Mutating a minibinder against the transcriptional regulator YqjI

The target is YqjI from Eubacteriales, or possibly one domain of it: MANRNLYRIEMLILKVLEEDDCYGYQLTQTIKEKTGGQIVLKEGTLYPVLYRLLDQGFITDRKELVGRRQTRVYYHLEPAGKEHLDKLIEDYYGLVDAIQCILGSR

The starting design is an 83-residue, three-helix minibinder: QSSSELKEILFNAFFTVYLELKEEGEDPSLSAEEFELALEEAERMASRGDDPEDAWRFAYDFVSRFFREVARRRRRRRRREDD

The two are predicted to dock like this:
Amino acid sequence: MANRNLYRIEMLILKVLEEDDCYGYQLTQTIKEKTGGQIVLKEGTLYPVLYRLLDQGFITDRKELVGRRQTRVYYHLEPAGKEHLDKLIEDYYGLVDAIQCILGSR
Amino acid sequence: QSSSELKEILFNAFFTVYLELKEEGEDPSLSAEEFELALEEAERMASRGDDPEDAWRFAYDFVSRFFREVARRRRRRRRREDD
Repeated sequence: MANRNLYRIEMLILKVLEEDDCYGYQLTQTIKEKTGGQIVLKEGTLYPVLYRLLDQGFITDRKELVGRRQTRVYYHLEPAGKEHLDKLIEDYYGLVDAIQCILGSR
Repeated sequence: QSSSELKEILFNAFFTVYLELKEEGEDPSLSAEEFELALEEAERMASRGDDPEDAWRFAYDFVSRFFREVARRRRRRRRREDD
């Protein structure tokens, strides 16, 4: 379980939000499209991550009315979240570089 | 496609209810099993709608009741009371 993914799902979410505010479904579609279908986040995976990011103050949410009654929840990247994103990216490439030290040695 | 639109409506309903419960101070947590059950039932409810507004409303009404029932059962389990 601990090593299933070499990346943090929150890194992908925060990176998408860095470009534009998004609602939940839009996040899944954007990640799917940008990764050529390689990464498809399910609802059950996405919502706990978003709720944690909200609790940590890395993102904020807002309801928006669509049509007469339907609502969407949009998410916005906060300055603290941007700092966290930069650290996640740094940690990710640091790990890739460390592993490369082994894979590239003969 | 129609299933893609329905999935978006279900997402919107779920996230809206979660936000509202959180603002009310309730525990909106669901287990993976509870989430999958709620999603299947919400999809059936949404499918009864003739347009996106009705589909969303049917899904939202069900999801709101489902989240609250789970929270209620969790409180009863902790207290071990019978009604």

The site combines a helical surface of the target, around Gly24, Tyr25, Glu43 and Tyr47, with strands carrying Asp61, Lys63, Val73 and Tyr75. Binder helix 1 lies across both, helix 2 meets the helical surface, and helix 3 reaches a basic target loop containing Arg68 and Arg69. All structures and outcomes here are computed predictions, untested by experiment. Each candidate mutates the working design, which is the best binder so far.

The first candidate has tryptophan in place of Phe15, aspartate in place of Glu20 and tyrosine in place of Leu30, and is a far poorer predicted binder. Originally Phe15 rests against target Tyr47, Leu50 and Val73, Glu20 pairs with target Lys63, and Leu30, in a loop, grazes target Tyr47. The mutant cannot be placed reliably, so no single cause can be identified.

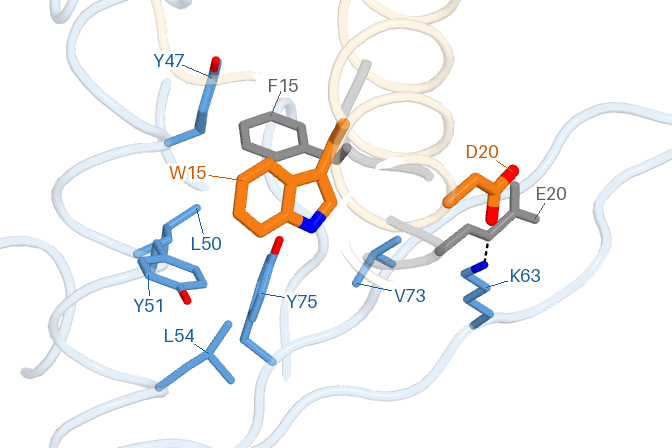
Tryptophan in place of Phe15 and aspartate in place of Glu20 near target Tyr47, Lys63 and Val73, with old side chains gray, new ones orange and target residues blue. Only one of the repeated predictions is pictured each time, with dashes for its possible hydrogen bonds; the text follows the consensus of the predictions, so the two can differ.

Methionine in place of Phe11, on helix 1, is predicted to be beneficial. The ring contacts target Gly24, Tyr25, Thr28 and Glu43, while methionine keeps Tyr25 and Glu43, and binder Thr16 gains a hydrogen bond to the backbone of target Thr71. A slimmer, flexible side chain may let the helix settle better. Met11 joins the working design.

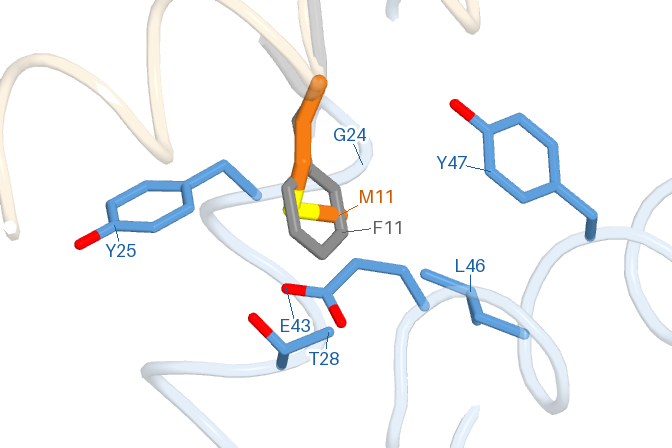
Methionine in place of Phe11, beside target Gly24, Tyr25, Thr28 and Glu43.

Arginine in place of Glu20, further along helix 1, is predicted to be neutral. The salt bridge to target Lys63 disappears, as does the one from binder Lys22 to target Asp61, which suggests that neither is essential. The working design keeps Glu20.

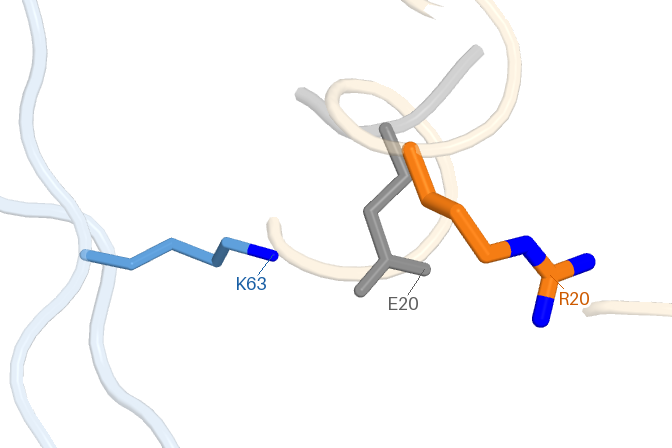
Arginine in place of Glu20, with target Lys63.

Tyrosine in place of Glu20 is computed to be strongly unfavorable. No dependable binding arrangement emerges. Losing the bridge to target Lys63 is an unlikely explanation, since arginine loses it harmlessly, and the cause remains unclear.

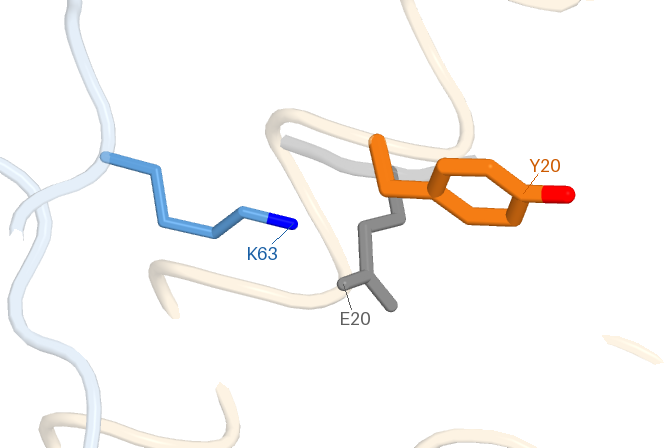
Tyrosine in place of Glu20, overlaid on the earlier design's pose, with target Lys63.

With glutamate in place of Phe15, in the middle of helix 1, the candidate is a far better predicted binder. Phenylalanine offers only packing, against target Gly24, Leu46, Tyr47, Leu50 and Val73. Glutamate lies against target Tyr47, Val73 and Tyr75 and hydrogen bonds to both tyrosines and to the Gly24 backbone. This seemingly hydrophobic pocket contains hydrogen bond donors, and satisfying them with a carboxylate probably explains the gain. Glu15 is carried forward.

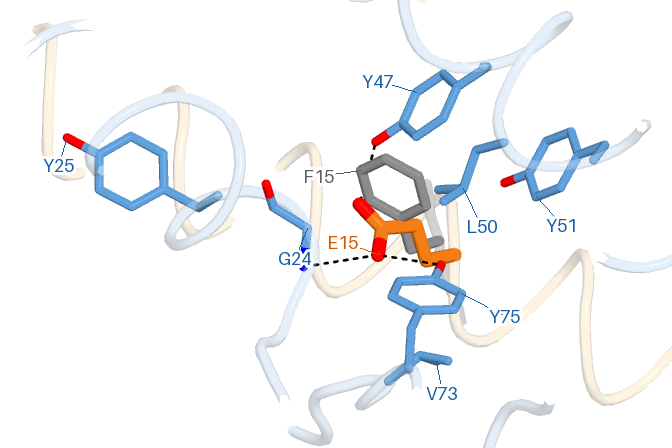
Glutamate in place of Phe15, among target Gly24, Tyr47, Val73 and Tyr75.

Combining arginine in place of Lys22, methionine in place of Leu39 and leucine in place of Trp56 is predicted to be deleterious. Arg22 preserves the bridge to target Asp61, but Met39 on helix 2 loses target Glu43. On helix 3, Leu56 gives up the tryptophan's packing against target Arg69, Gln70 and Thr71, and binder Glu53 loses hydrogen bonds to the target loop's backbone. A loosened helix 3 is a plausible cause, though no mutation is isolated.

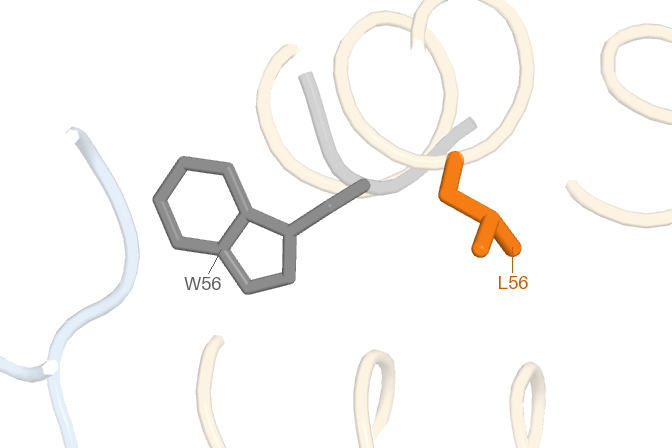
Leucine in place of Trp56, with the old binder overlaid on the new pose and no target residue close enough to draw.

Aspartate in place of Arg57, on helix 3, makes no appreciable difference to predicted binding. Arginine has no stable partner, whereas aspartate forms a salt bridge with target Arg69. Binder Met11 meanwhile loses target Gly24 and Glu43, perhaps offsetting the better charge match. The mutation is not adopted.

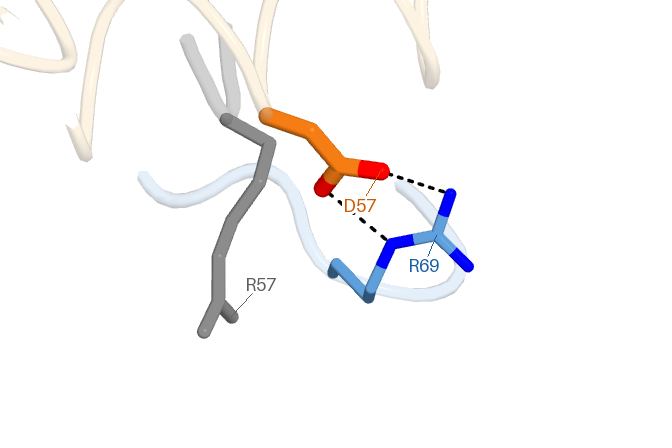
Aspartate in place of Arg57, with target Arg69.

A candidate with methionine in place of Tyr18, leucine in place of Trp56 and alanine in place of Arg77 is computed to be highly unfavorable. Position 18 shifts from target Tyr51 to Tyr47, and position 77 stays out of steady contact. Leu56 only brushes target Arg69, and binder Glu53 again loses its bonds to the backbone of target Arg68 and Arg69. The repeated pattern casts suspicion on the leucine.

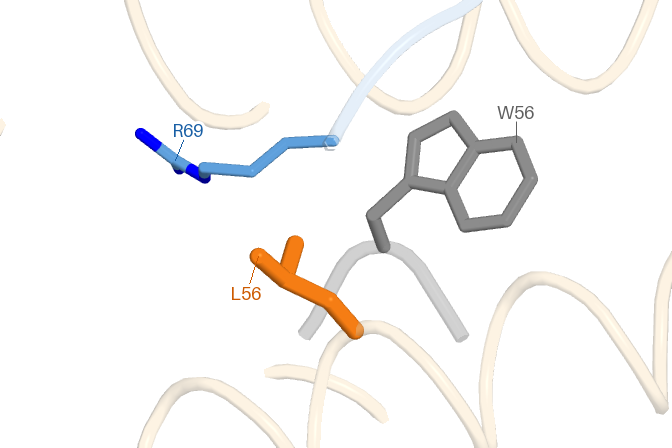
Leucine in place of Trp56 near target Arg69, with the old binder overlaid on the new pose.

Serine in place of Met11, phenylalanine in place of Glu15 and lysine in place of Glu53 give a much poorer predicted binder. Ser11 loses target Gly24 and Tyr47, and Phe15 cannot make the pocket's hydrogen bonds. Lys53 abandons the backbone of target Arg68, Arg69 and Gln70, where a positive charge is presumably unwelcome. All three may contribute.

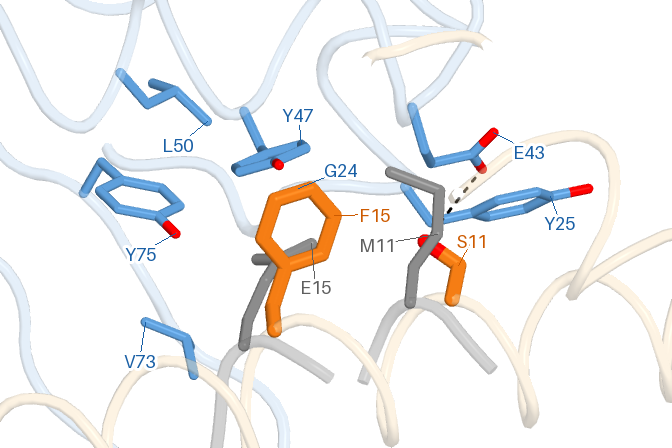
Phenylalanine in place of Glu15 and serine in place of Met11, with target Tyr25, Glu43, Tyr47 and Tyr75.

Histidine in place of Ile9, on helix 1, is predicted to be deleterious. Both side chains merely skim target Gln70, so direct contacts do not explain this. The effect may be indirect, since binder Asn12 loses its hydrogen bond to target Gln70 and its packing against target Arg72.

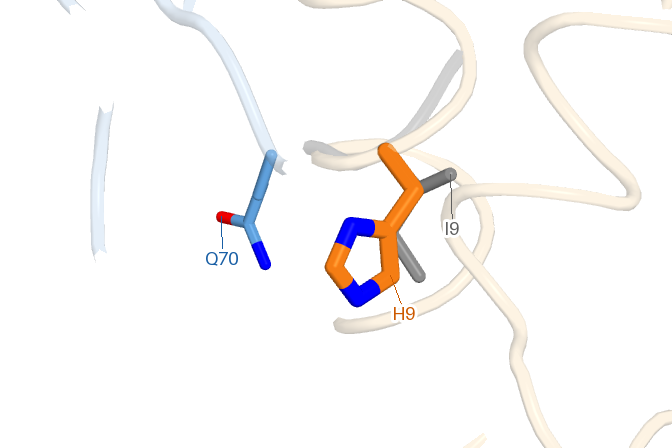
Histidine in place of Ile9, with target Gln70.

Together, leucine in place of Phe14, methionine in place of Glu15 and isoleucine in place of Tyr18 are computed to be unfavorable. Position 14 loses target Tyr47, while position 18 moves onto it from target Tyr51. Met15 still touches target Tyr47 and Val73 but makes none of glutamate's hydrogen bonds, a likely part of the cost.

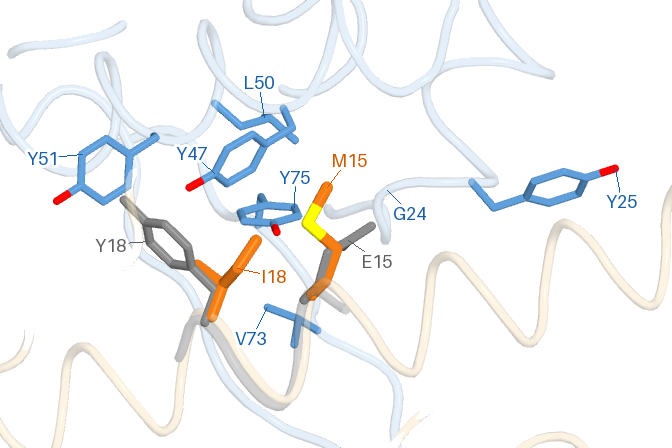
Methionine in place of Glu15 and isoleucine in place of Tyr18, with target Tyr47, Tyr51, Val73 and Tyr75.

Threonine in place of Met11 is predicted to be strongly deleterious. Methionine spans target Gly24, Tyr25, Glu43 and Tyr47, but threonine reaches only the first two. The position appears to need length, and threonine's branching near the backbone may also suit a helix less well.

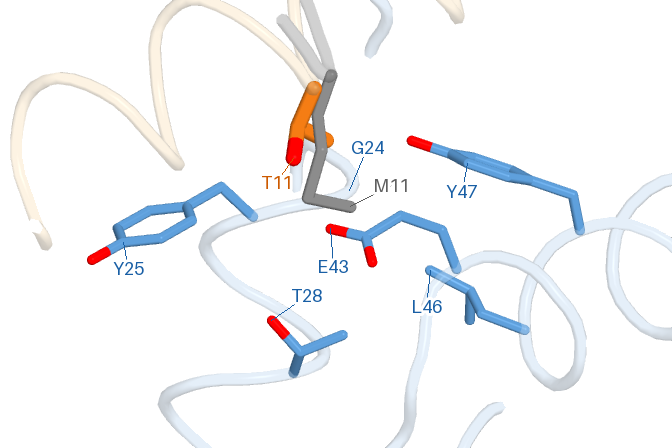
Threonine in place of Met11, with target Gly24, Tyr25, Glu43 and Tyr47.

Aspartate in place of Glu53 leaves predicted binding about the same. The shorter acid loses the bonds to the target backbone, but rests against target Arg69 and hydrogen bonds to target Gln70. An acid seems able to hold this region in more than one way. Glu53 stays.

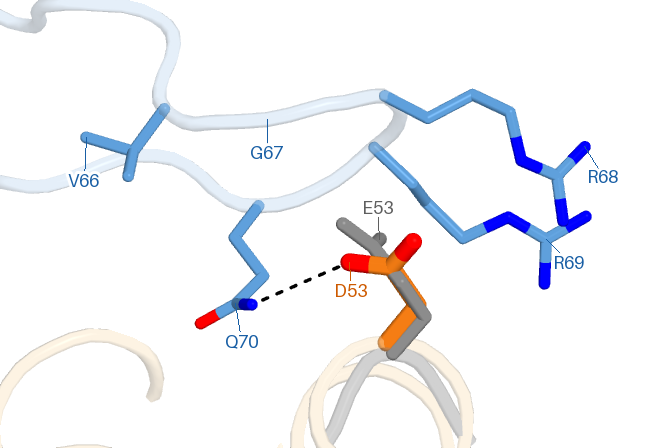
Aspartate in place of Glu53, beside target Arg68, Arg69 and Gln70.

Arginine in place of the binder's own Glu43, on helix 2, is predicted to be neutral. Neither residue engages the target consistently, which probably explains why a charge reversal is tolerated. The working design is unchanged.

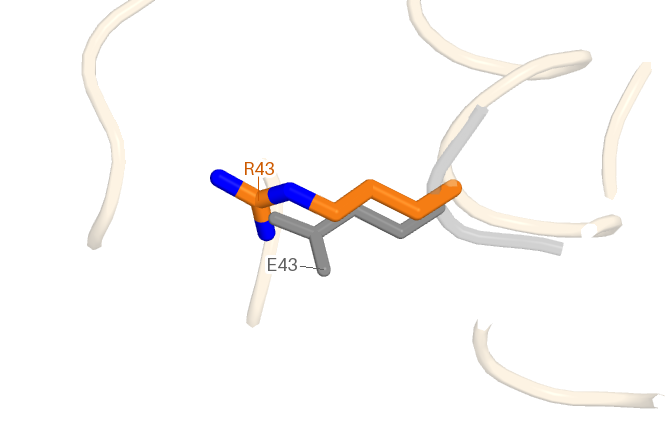
Arginine in place of binder Glu43, with no target residue near enough to show.

With serine in place of Glu15, glycine in place of Glu53 and glutamine in place of Asp54, the candidate is a far poorer predicted binder. Ser15 still hydrogen bonds to target Tyr47 and Tyr75 but misses the Gly24 backbone. Gly53 and Gln54 make only glancing contact around target Arg69, and glycine may also destabilize helix 3. The effects at the pocket and the loop cannot be separated.

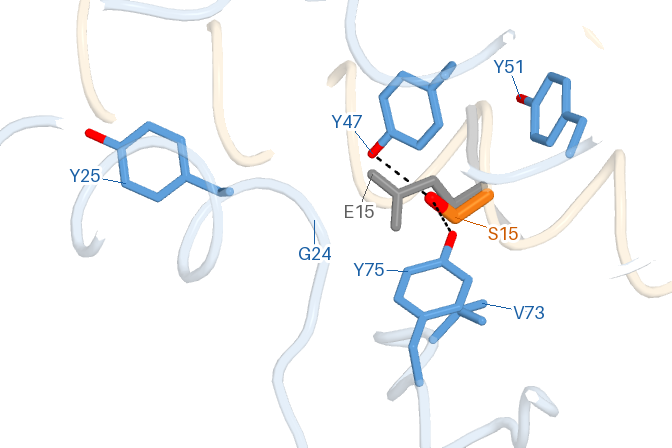
Serine in place of Glu15, with target Gly24, Tyr47 and Tyr75.

Tyrosine in place of Trp56 is computed to be neutral. It loses target Arg69 but keeps target Gln70 and Thr71, which leucine fails to hold, so a broad aromatic ring may be enough. Trp56 is retained.

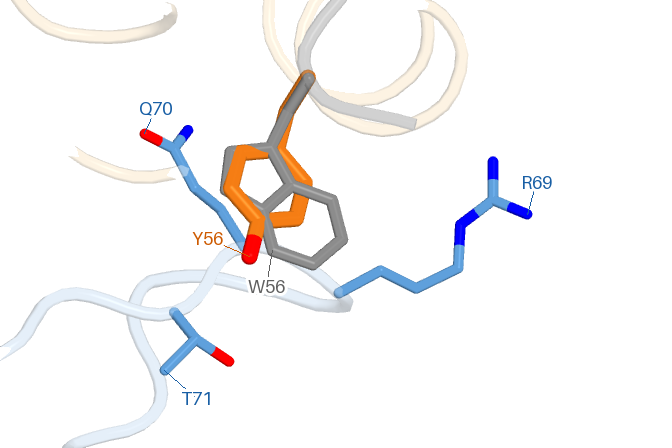
Tyrosine in place of Trp56, with target Arg69, Gln70 and Thr71.

Methionine in place of Tyr18, now alone, is predicted to be neutral and is not adopted. It maintains the contact from helix 1 to target Tyr51 and adds target Tyr47. This strengthens the case against Leu56 in the earlier candidate that contains both.

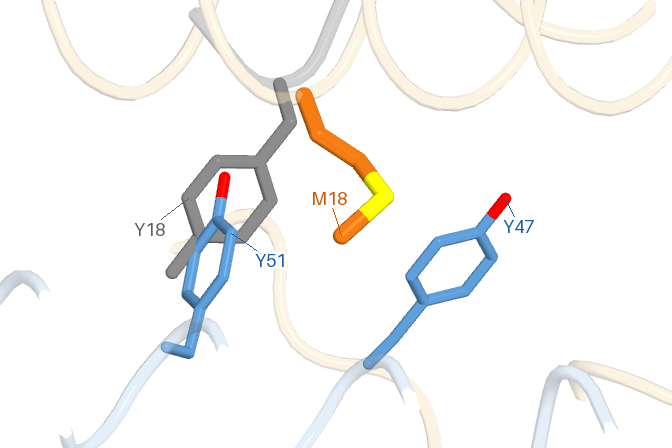
Methionine in place of Tyr18, with target Tyr47 and Tyr51.

Alanine in place of Glu15 yields a poorer predicted binder. It still touches target Tyr47 and Val73, but the side-chain hydrogen bonds to target Gly24, Tyr47 and Tyr75 are gone. Glutamate's advantage over phenylalanine therefore seems to involve polar bonding as well as any relief from bulk.

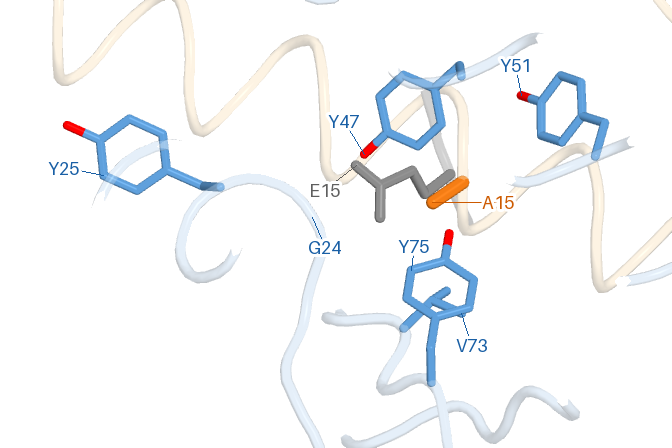
Alanine in place of Glu15, with target Gly24, Tyr47, Val73 and Tyr75.

Glutamate in place of Lys7, arginine in place of Lys22 and aspartate in place of Arg57 are jointly computed to be favorable. Glu7, early in helix 1, stays against target Tyr25 but trades a salt bridge with target Glu43 for a close approach of like charges, which would ordinarily be a cost. Arg22 keeps the bridge to target Asp61, and binder Asp57 and Asp54 both gain bridges to target Arg69. This acidic cluster may help, but Asp57 alone is neutral, so the credit belongs to the combination. All three mutations are kept.

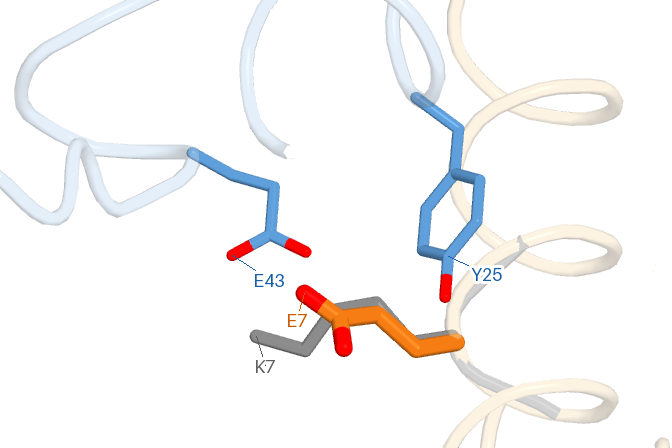
Glutamate in place of Lys7, with target Tyr25 and Glu43.

The best design overall carries Glu7, Met11, Glu15, Arg22 and Asp57. It is a far better predicted binder than the starting design, and its interface is modelled with confidence.

Its sequence is: QSSSELEEILMNAFETVYLELREEGEDPSLSAEEFELALEEAERMASRGDDPEDAWDFAYDFVSRFFREVARRRRRRRRREDD

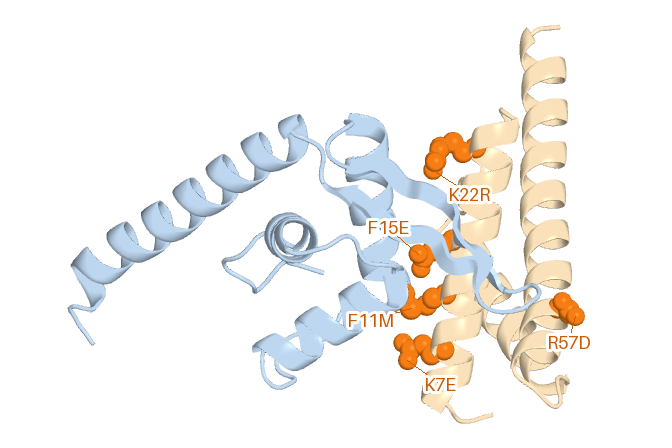
The whole final complex, with the target pale blue, the binder pale orange and side chains that differ from the start as orange spheres.

Against this target, the predictions most clearly favor glutamate at binder position 15, bonding to target Gly24, Tyr47 and Tyr75, and a long, flexible, nonpolar residue such as methionine at position 11. At the target's basic loop they favor an acid at binder position 53 and an aromatic ring at 56, possibly helped by acids at 54 and 57. Binder Glu8, Asn12 and Thr16 supply further modelled polar contacts, and Leu19 and Phe35 supply packing, though none is tested by mutation. Position 18 accepts tyrosine or methionine, and single salt bridges from positions 20 and 57 appear to matter little.

The predictions argue against nonpolar residues at binder position 15, short side chains at 11, histidine at 9 and tyrosine at 20. Leucine at 56 and lysine or glycine at 53 also look best avoided, although that evidence comes only from combined mutations.